The starting design was a 66-residue minibinder whose two helices lay against a largely helical patch on a TATA-binding protein interacting (TIP20) domain-containing protein from Strongyloidea.

The target: MHHDIRLLSYLMLMKLAMLCPNQLVQRLDKICESLKDMHHDIRLLSYLMLMKLALLCPNQLVQRLDKICESLKTQLQIKPKTNAVKQEIDKQDELKRAVIRVVLALQKIPDAERHQQLADVAAMMRSSAELRALTEIVQRDAMRTFAAGDVPMETI

The starting binder: NEEEREYEELIDFIEELFEAAKKKVRKRMREGRDPEAARRELEELEERQRKFRAKRKAFREEARRA

The predicted pose of the binder on its target:
């Protein structure tokens, strides 16, 4: 019961975010806590909500930048286990791409270069061939996905 | 318990967001350049809200049977 309802609720938050960004900010601290949720889908939706809020309400995200960047770094540092199955690898890659989207959105806020926490995450993204490749995928898909508003709508 | 209280608070917040979104769209329908597009958006919001409530009720019923 609680996971299905919670997932449905997070999907509704995503769909309503563009219409009510100032109201969504009221849950920003809860969204940041959800970056550590036990469920993959909740973590993913939480990163995507942060990406949207970085574009819509950047000053609110700056106030929480230490906590956000700590989660971004932690997720980017996760290595697949030697015997990980394809599904686990794909899920980790999906989360890393969402994290990269958050970093790219945060880099567009005013005076972004003055925040050392963000500079550290950006340097981490450039530090490995894996993260550079994922960044290229995200940037290519952002040109198409941003125009299409590509969120899985059928999950509801 | 605490998890159930958090879910109820989240559900109440979603309902408040639906009402805020509908209020904005109703304003655009009265004052905007394209009231027919705003009307369709309002109808979509109302349908989405109805489906959210129905799906939530279905999940509660399935959990009660388990």

On the binder's first helix, L10, F13, I14, L17, F18 and A21 formed a hydrophobic stripe along the target from S9 to R27. The second helix set R48, F52 and F59 against the target between D4 and K15. All the structures and binding effects here were computed rather than measured, so they may be mistaken.

## L10Y and A63E

The first mutant combined L10Y and A63E, and predicted affinity decreased sharply. Binder L10 had nestled against target S9, Y10 and R27, and binder A63 against target M1. The mutant could not be placed reliably. A bulky tyrosine may have crowded the site, but either mutation could have been responsible.

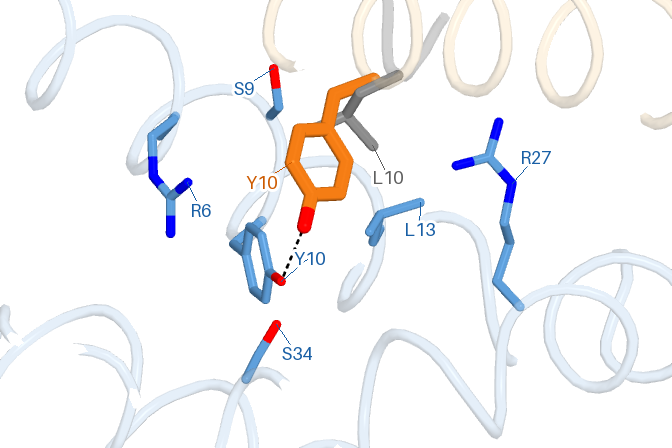
L10Y near target S9, Y10 and R27, with the old side chain gray, the new one orange and target residues blue. The close-ups each come from a single predicted structure, whose polar contacts are dashed; the discussion ignores those that don't recur across predictions.

## R48D and A63V

With R48D and A63V, both on the second helix, predicted affinity increased greatly. Binder R48 had held a positive charge beside target K15, whereas aspartate formed a salt bridge with it. Binder V63 only grazed target H2. Turning repulsion into attraction was the likely benefit, although it was not tested alone. This mutant became the baseline.

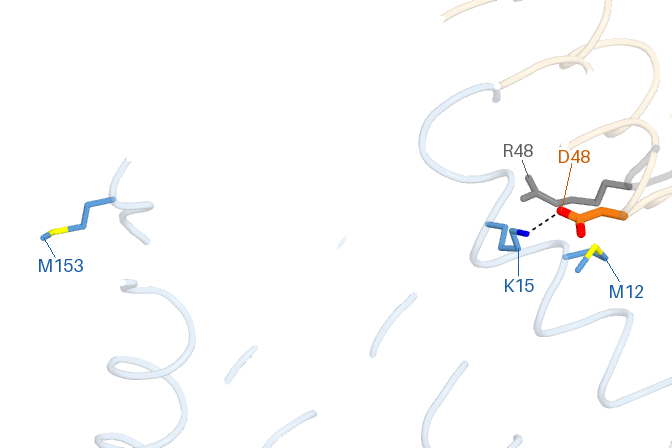
R48D beside target M12 and K15.

## I14Y and L17F

Next came I14Y and L17F, which brought a large decrease in predicted affinity. In the middle of the first helix, I14 had met target S9, M12 and L13, and binder L17 had met target L16, C20 and Q23. No dependable arrangement emerged for the mutant, so crowding by the aromatic rings was only a guess.

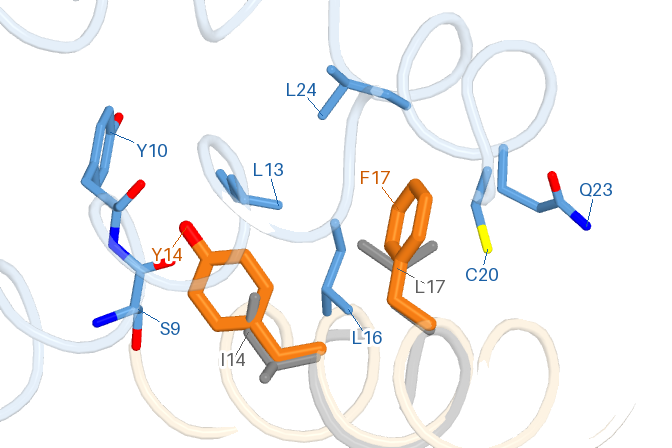
I14Y and L17F, laid onto the earlier design's pose, near target S9, L13, L16 and Q23.

## A21N

A21N alone decreased predicted affinity steeply. The binder's alanine had rested on target L19. Asparagine reached target L16 too, but binder V25 and L45 lost their hold on L19. A larger, polar group apparently disturbed this close hydrophobic cluster.

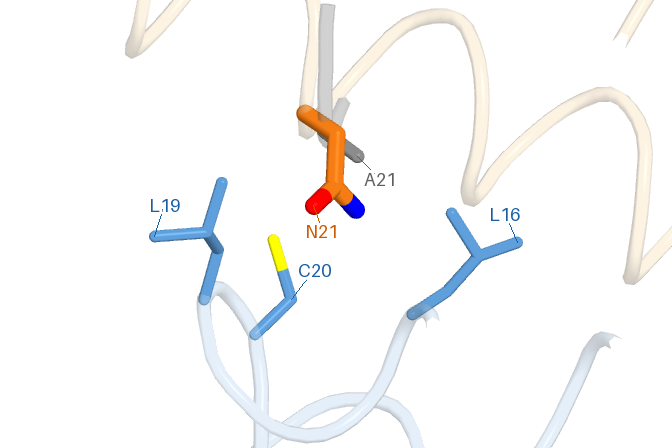
A21N beside target L16, L19 and C20.

## A21G and R28Q

When A21G was paired with R28Q, predicted affinity decreased markedly. Glycine only brushed target L19 and C20, and glutamine gave up the faint contact of binder R28 with target L19. Glycine lacks alanine's methyl group and tends to loosen helices. Together with the asparagine result, this suggested that alanine was a close fit.

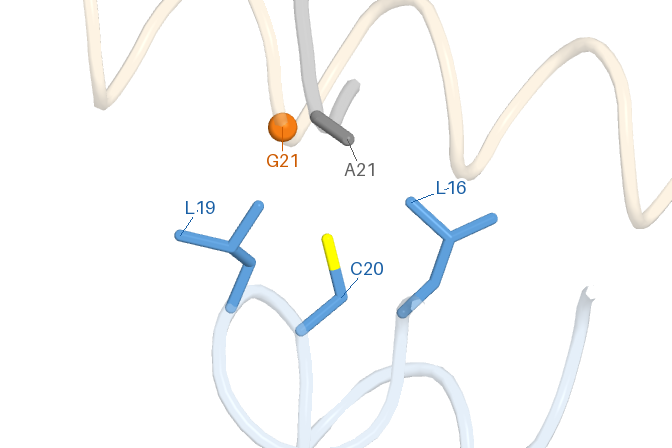
A21G beside target L16, L19 and C20.

## F18Y

F18Y added just a hydroxyl group, and predicted affinity fell a long way. Binder F18 had covered target M12 and L16, while tyrosine kept only L16. Farther off, binder I11 and F52 slipped from target I5. This greasy patch probably offered little to compensate for burying a polar group.

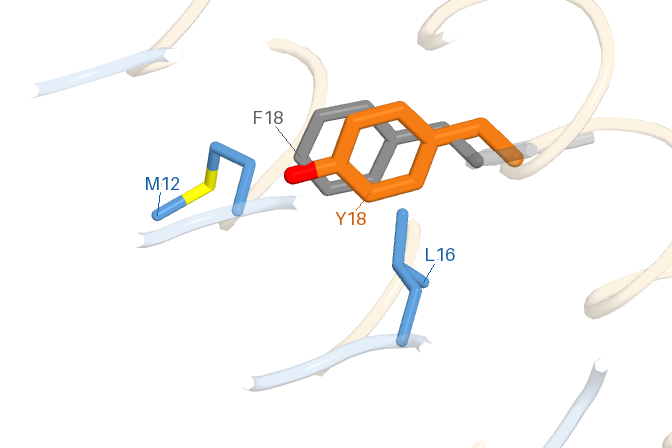
F18Y next to target M12 and L16.

## F52H and K55A

The second-helix mutations F52H and K55A left predicted affinity about level. Binder F52 had touched target I5, L8 and S9. Histidine exchanged I5 for M12 and hydrogen-bonded to S9, while alanine kept little of the lysine's contact with target L8. Gains and losses may have cancelled, and neither mutation was kept.

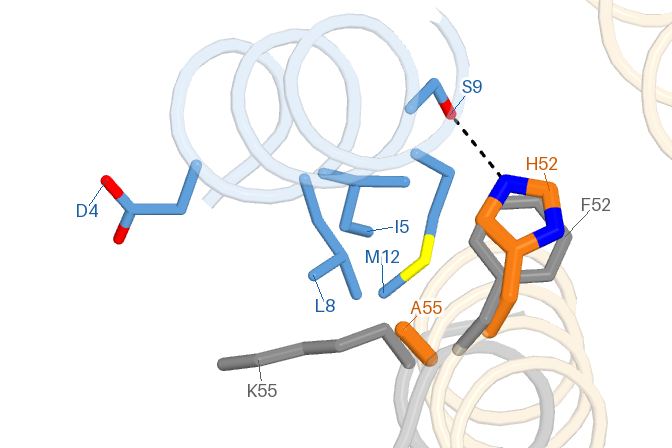
F52H and K55A among target I5, L8, S9 and M12.

## E62R

E62R reversed a charge near the binder's C-terminus, and predicted affinity decreased. Both side chains lay against target M1, though binder F52 lost touch with target I5. A positive charge may have been unwelcome here, but the contacts did not show why.

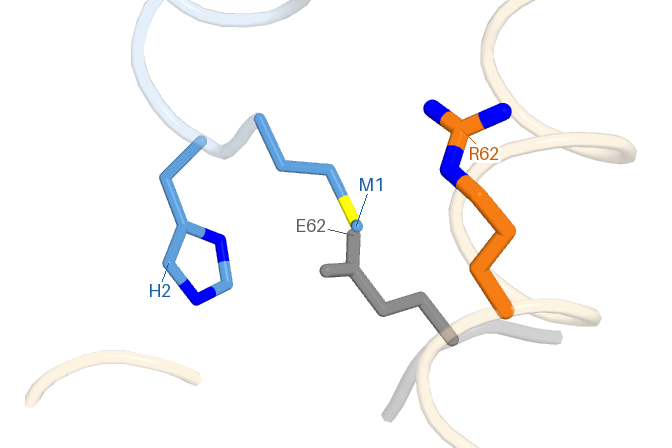
E62R near target M1 and H2.

## L10F and F52I

Combining L10F with F52I produced a large drop in predicted affinity. Binder F10 kept the leucine's partners and added target L13. Binder I52 retained target L8 but traded I5 and S9 for M12. Meanwhile, binder Y7 shifted from target H2 and R6 to I5. The new ring may have displaced that end of the first helix, though the mutations could not be judged separately.

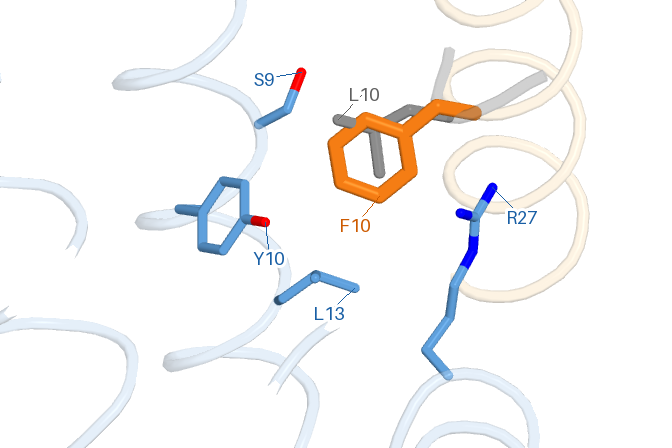
L10F among target S9, Y10, L13 and R27.

## L17M and F59Q

For L17M with F59Q, predicted affinity went down. Methionine stayed on target L16 but left C20 and Q23 for L24. Glutamine met target H2 and I5, as phenylalanine had. The cost could have come from the more flexible chain at binder position 17, the more polar one at 59, or both.

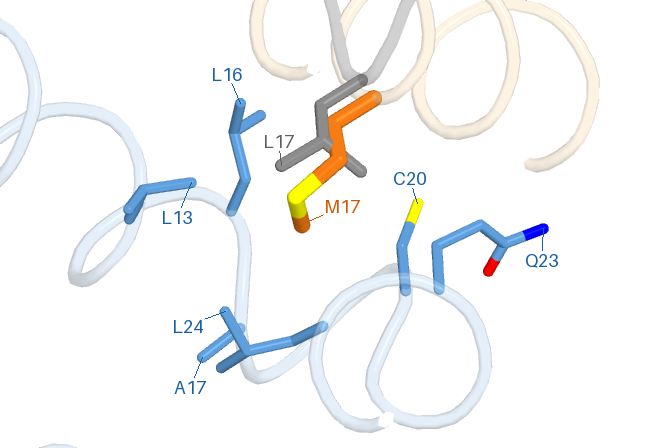
L17M near target L16, C20, Q23 and L24.

## L17E and F52H

F52H returned alongside L17E, and predicted affinity decreased strongly. Histidine again hydrogen-bonded to target S9, while glutamate kept target Q23 but lost L16 and C20. Since histidine had been tolerated in an earlier pairing, the likelier cause was a charge placed in the binder's hydrophobic stripe.

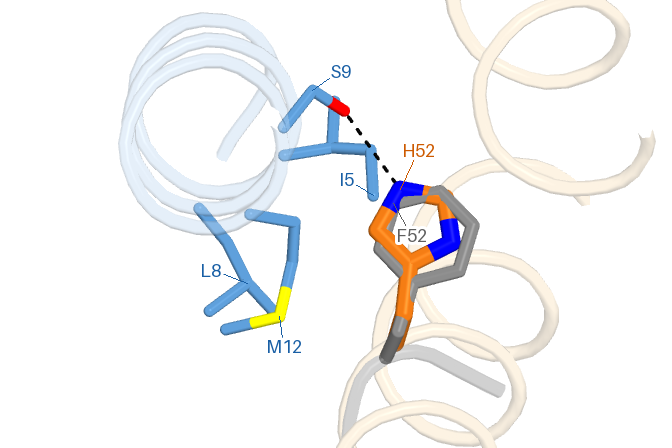
F52H among target I5, L8, S9 and M12.

## R28M and E62T

R28M and E62T together made little difference to predicted affinity. Methionine skimmed target L19 just as arginine had, and binder position 62 moved from target M1 to H2. Both sat at the rim of the interface, which may explain the tolerance. The baseline stood.

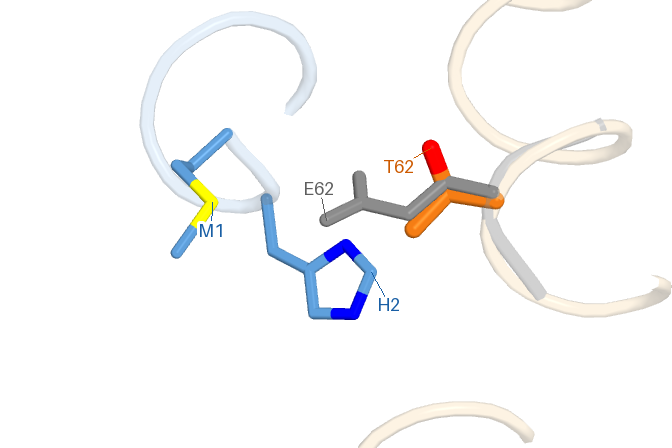
E62T near target M1 and H2.

## E62D

Shortening the same glutamate with E62D left predicted affinity essentially unchanged. Aspartate kept the negative charge but scarcely reached target M1 and H2, suggesting that the glutamate's contact with M1 had contributed little. The mutation was not carried forward.

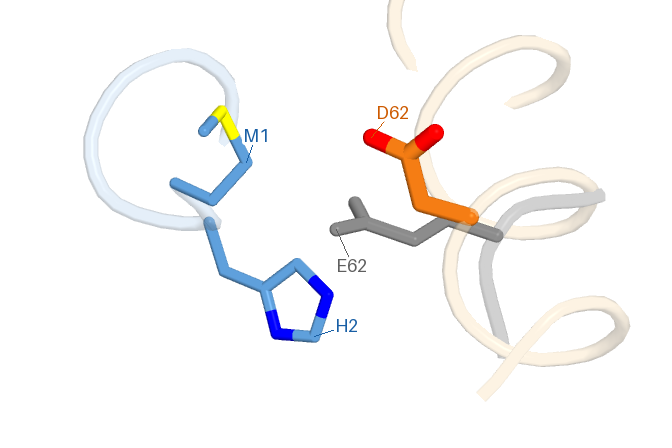
E62D near target M1 and H2.

## F52L

With F52L alone, predicted affinity increased. Where phenylalanine had spanned target I5, L8 and S9, leucine touched only L8, and binder K55 picked up target I5. Leucine's shape may have settled more comfortably, but the contacts gave no clear explanation. F52L joined R48D and A63V in the baseline.

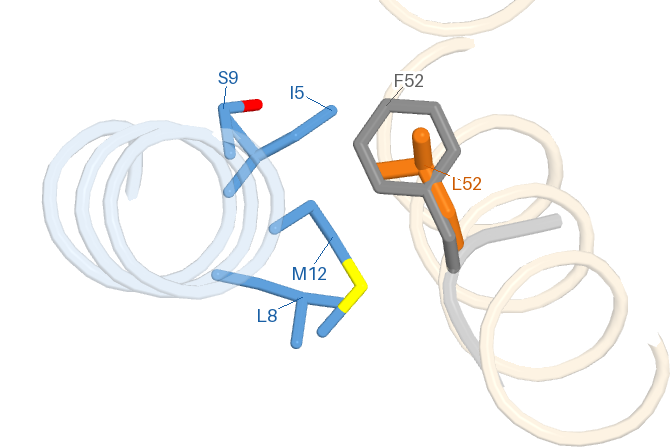
F52L among target I5, L8, S9 and M12.

## Y7I and A20S

The first-helix mutations Y7I and A20S raised predicted affinity. Isoleucine preserved the tyrosine's contacts with target H2 and R6 and added the hydrophobic I5. Binder A20 had hardly reached target C20 and Q23, whereas serine hydrogen-bonded to Q23. Either change could have helped, and both entered the baseline.

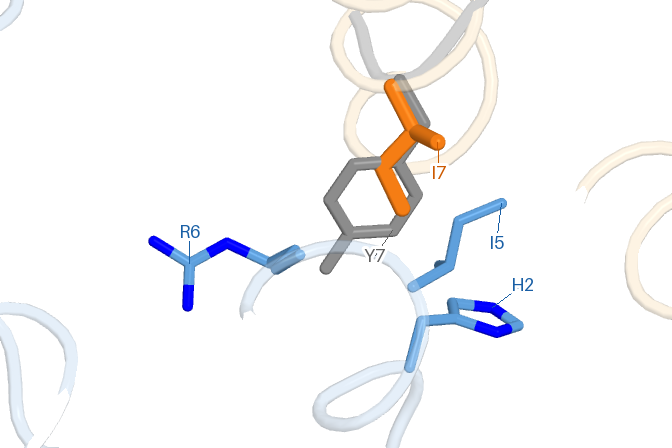
Y7I beside target H2, I5 and R6.

## F13I and E62K

With F13I and E62K, predicted affinity decreased. Binder F13 had spread across target L13, Q23, L24, Q26 and R27, but isoleucine reached only R27. Neither residue at binder position 62 made lasting contact. Salt bridges appeared from binder E16 to target R27 and from binder K55 to target D4, yet losing the ring's broad coverage plausibly outweighed them. The added lysine may also have played a part.

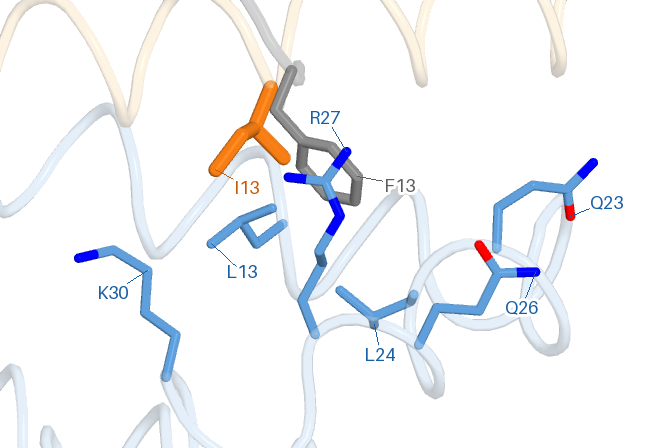
F13I near target L13, Q23, L24, Q26 and R27.

## What the predictions favored

The best design carried Y7I, A20S, R48D, F52L and A63V, and its predicted affinity was far above that of the start, with a confidently modelled interface.

Its sequence: NEEEREIEELIDFIEELFESAKKKVRKRMREGRDPEAARRELEELEEDQRKLRAKRKAFREEVRRA

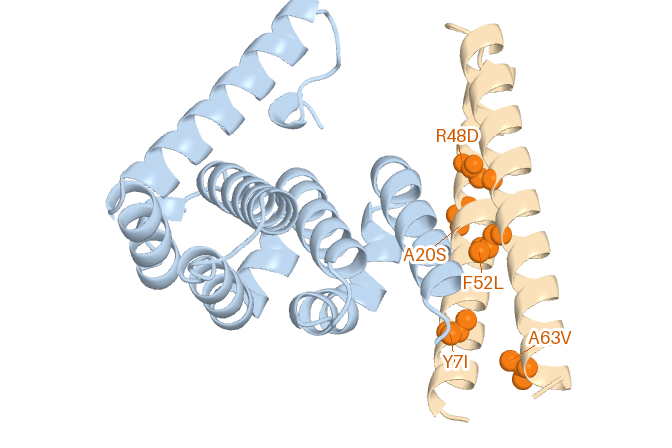
The whole final complex, with the target pale blue, the binder pale orange and side chains that differ from the start as orange spheres.

On the binder's first helix, the predictions favored a closely fitted hydrophobic stripe: leucines at 10 and 17, isoleucine at 14, phenylalanines at 13 and 18, and a small alanine at 21 against target L19. They also favored, as a pair, isoleucine at 7 near target I5 and serine at 20 within hydrogen-bonding reach of target Q23.

On the second helix, they favored leucine at 52 against target L8 and an acidic residue at 48 facing target K15, the latter introduced together with valine at 63. Binder positions 28 and 62, at the rim, allowed some variation.

The clearest things to avoid in the binder were tyrosine at 18, asparagine at 21 and arginine at 62. Paired mutations also cast doubt on aromatic rings at 10, 14 or 17, a charge at 17, glycine at 21 and a smaller side chain at 13. Extra contacts did not reliably raise predicted affinity, and matching each site's shape and polarity seemed to matter more.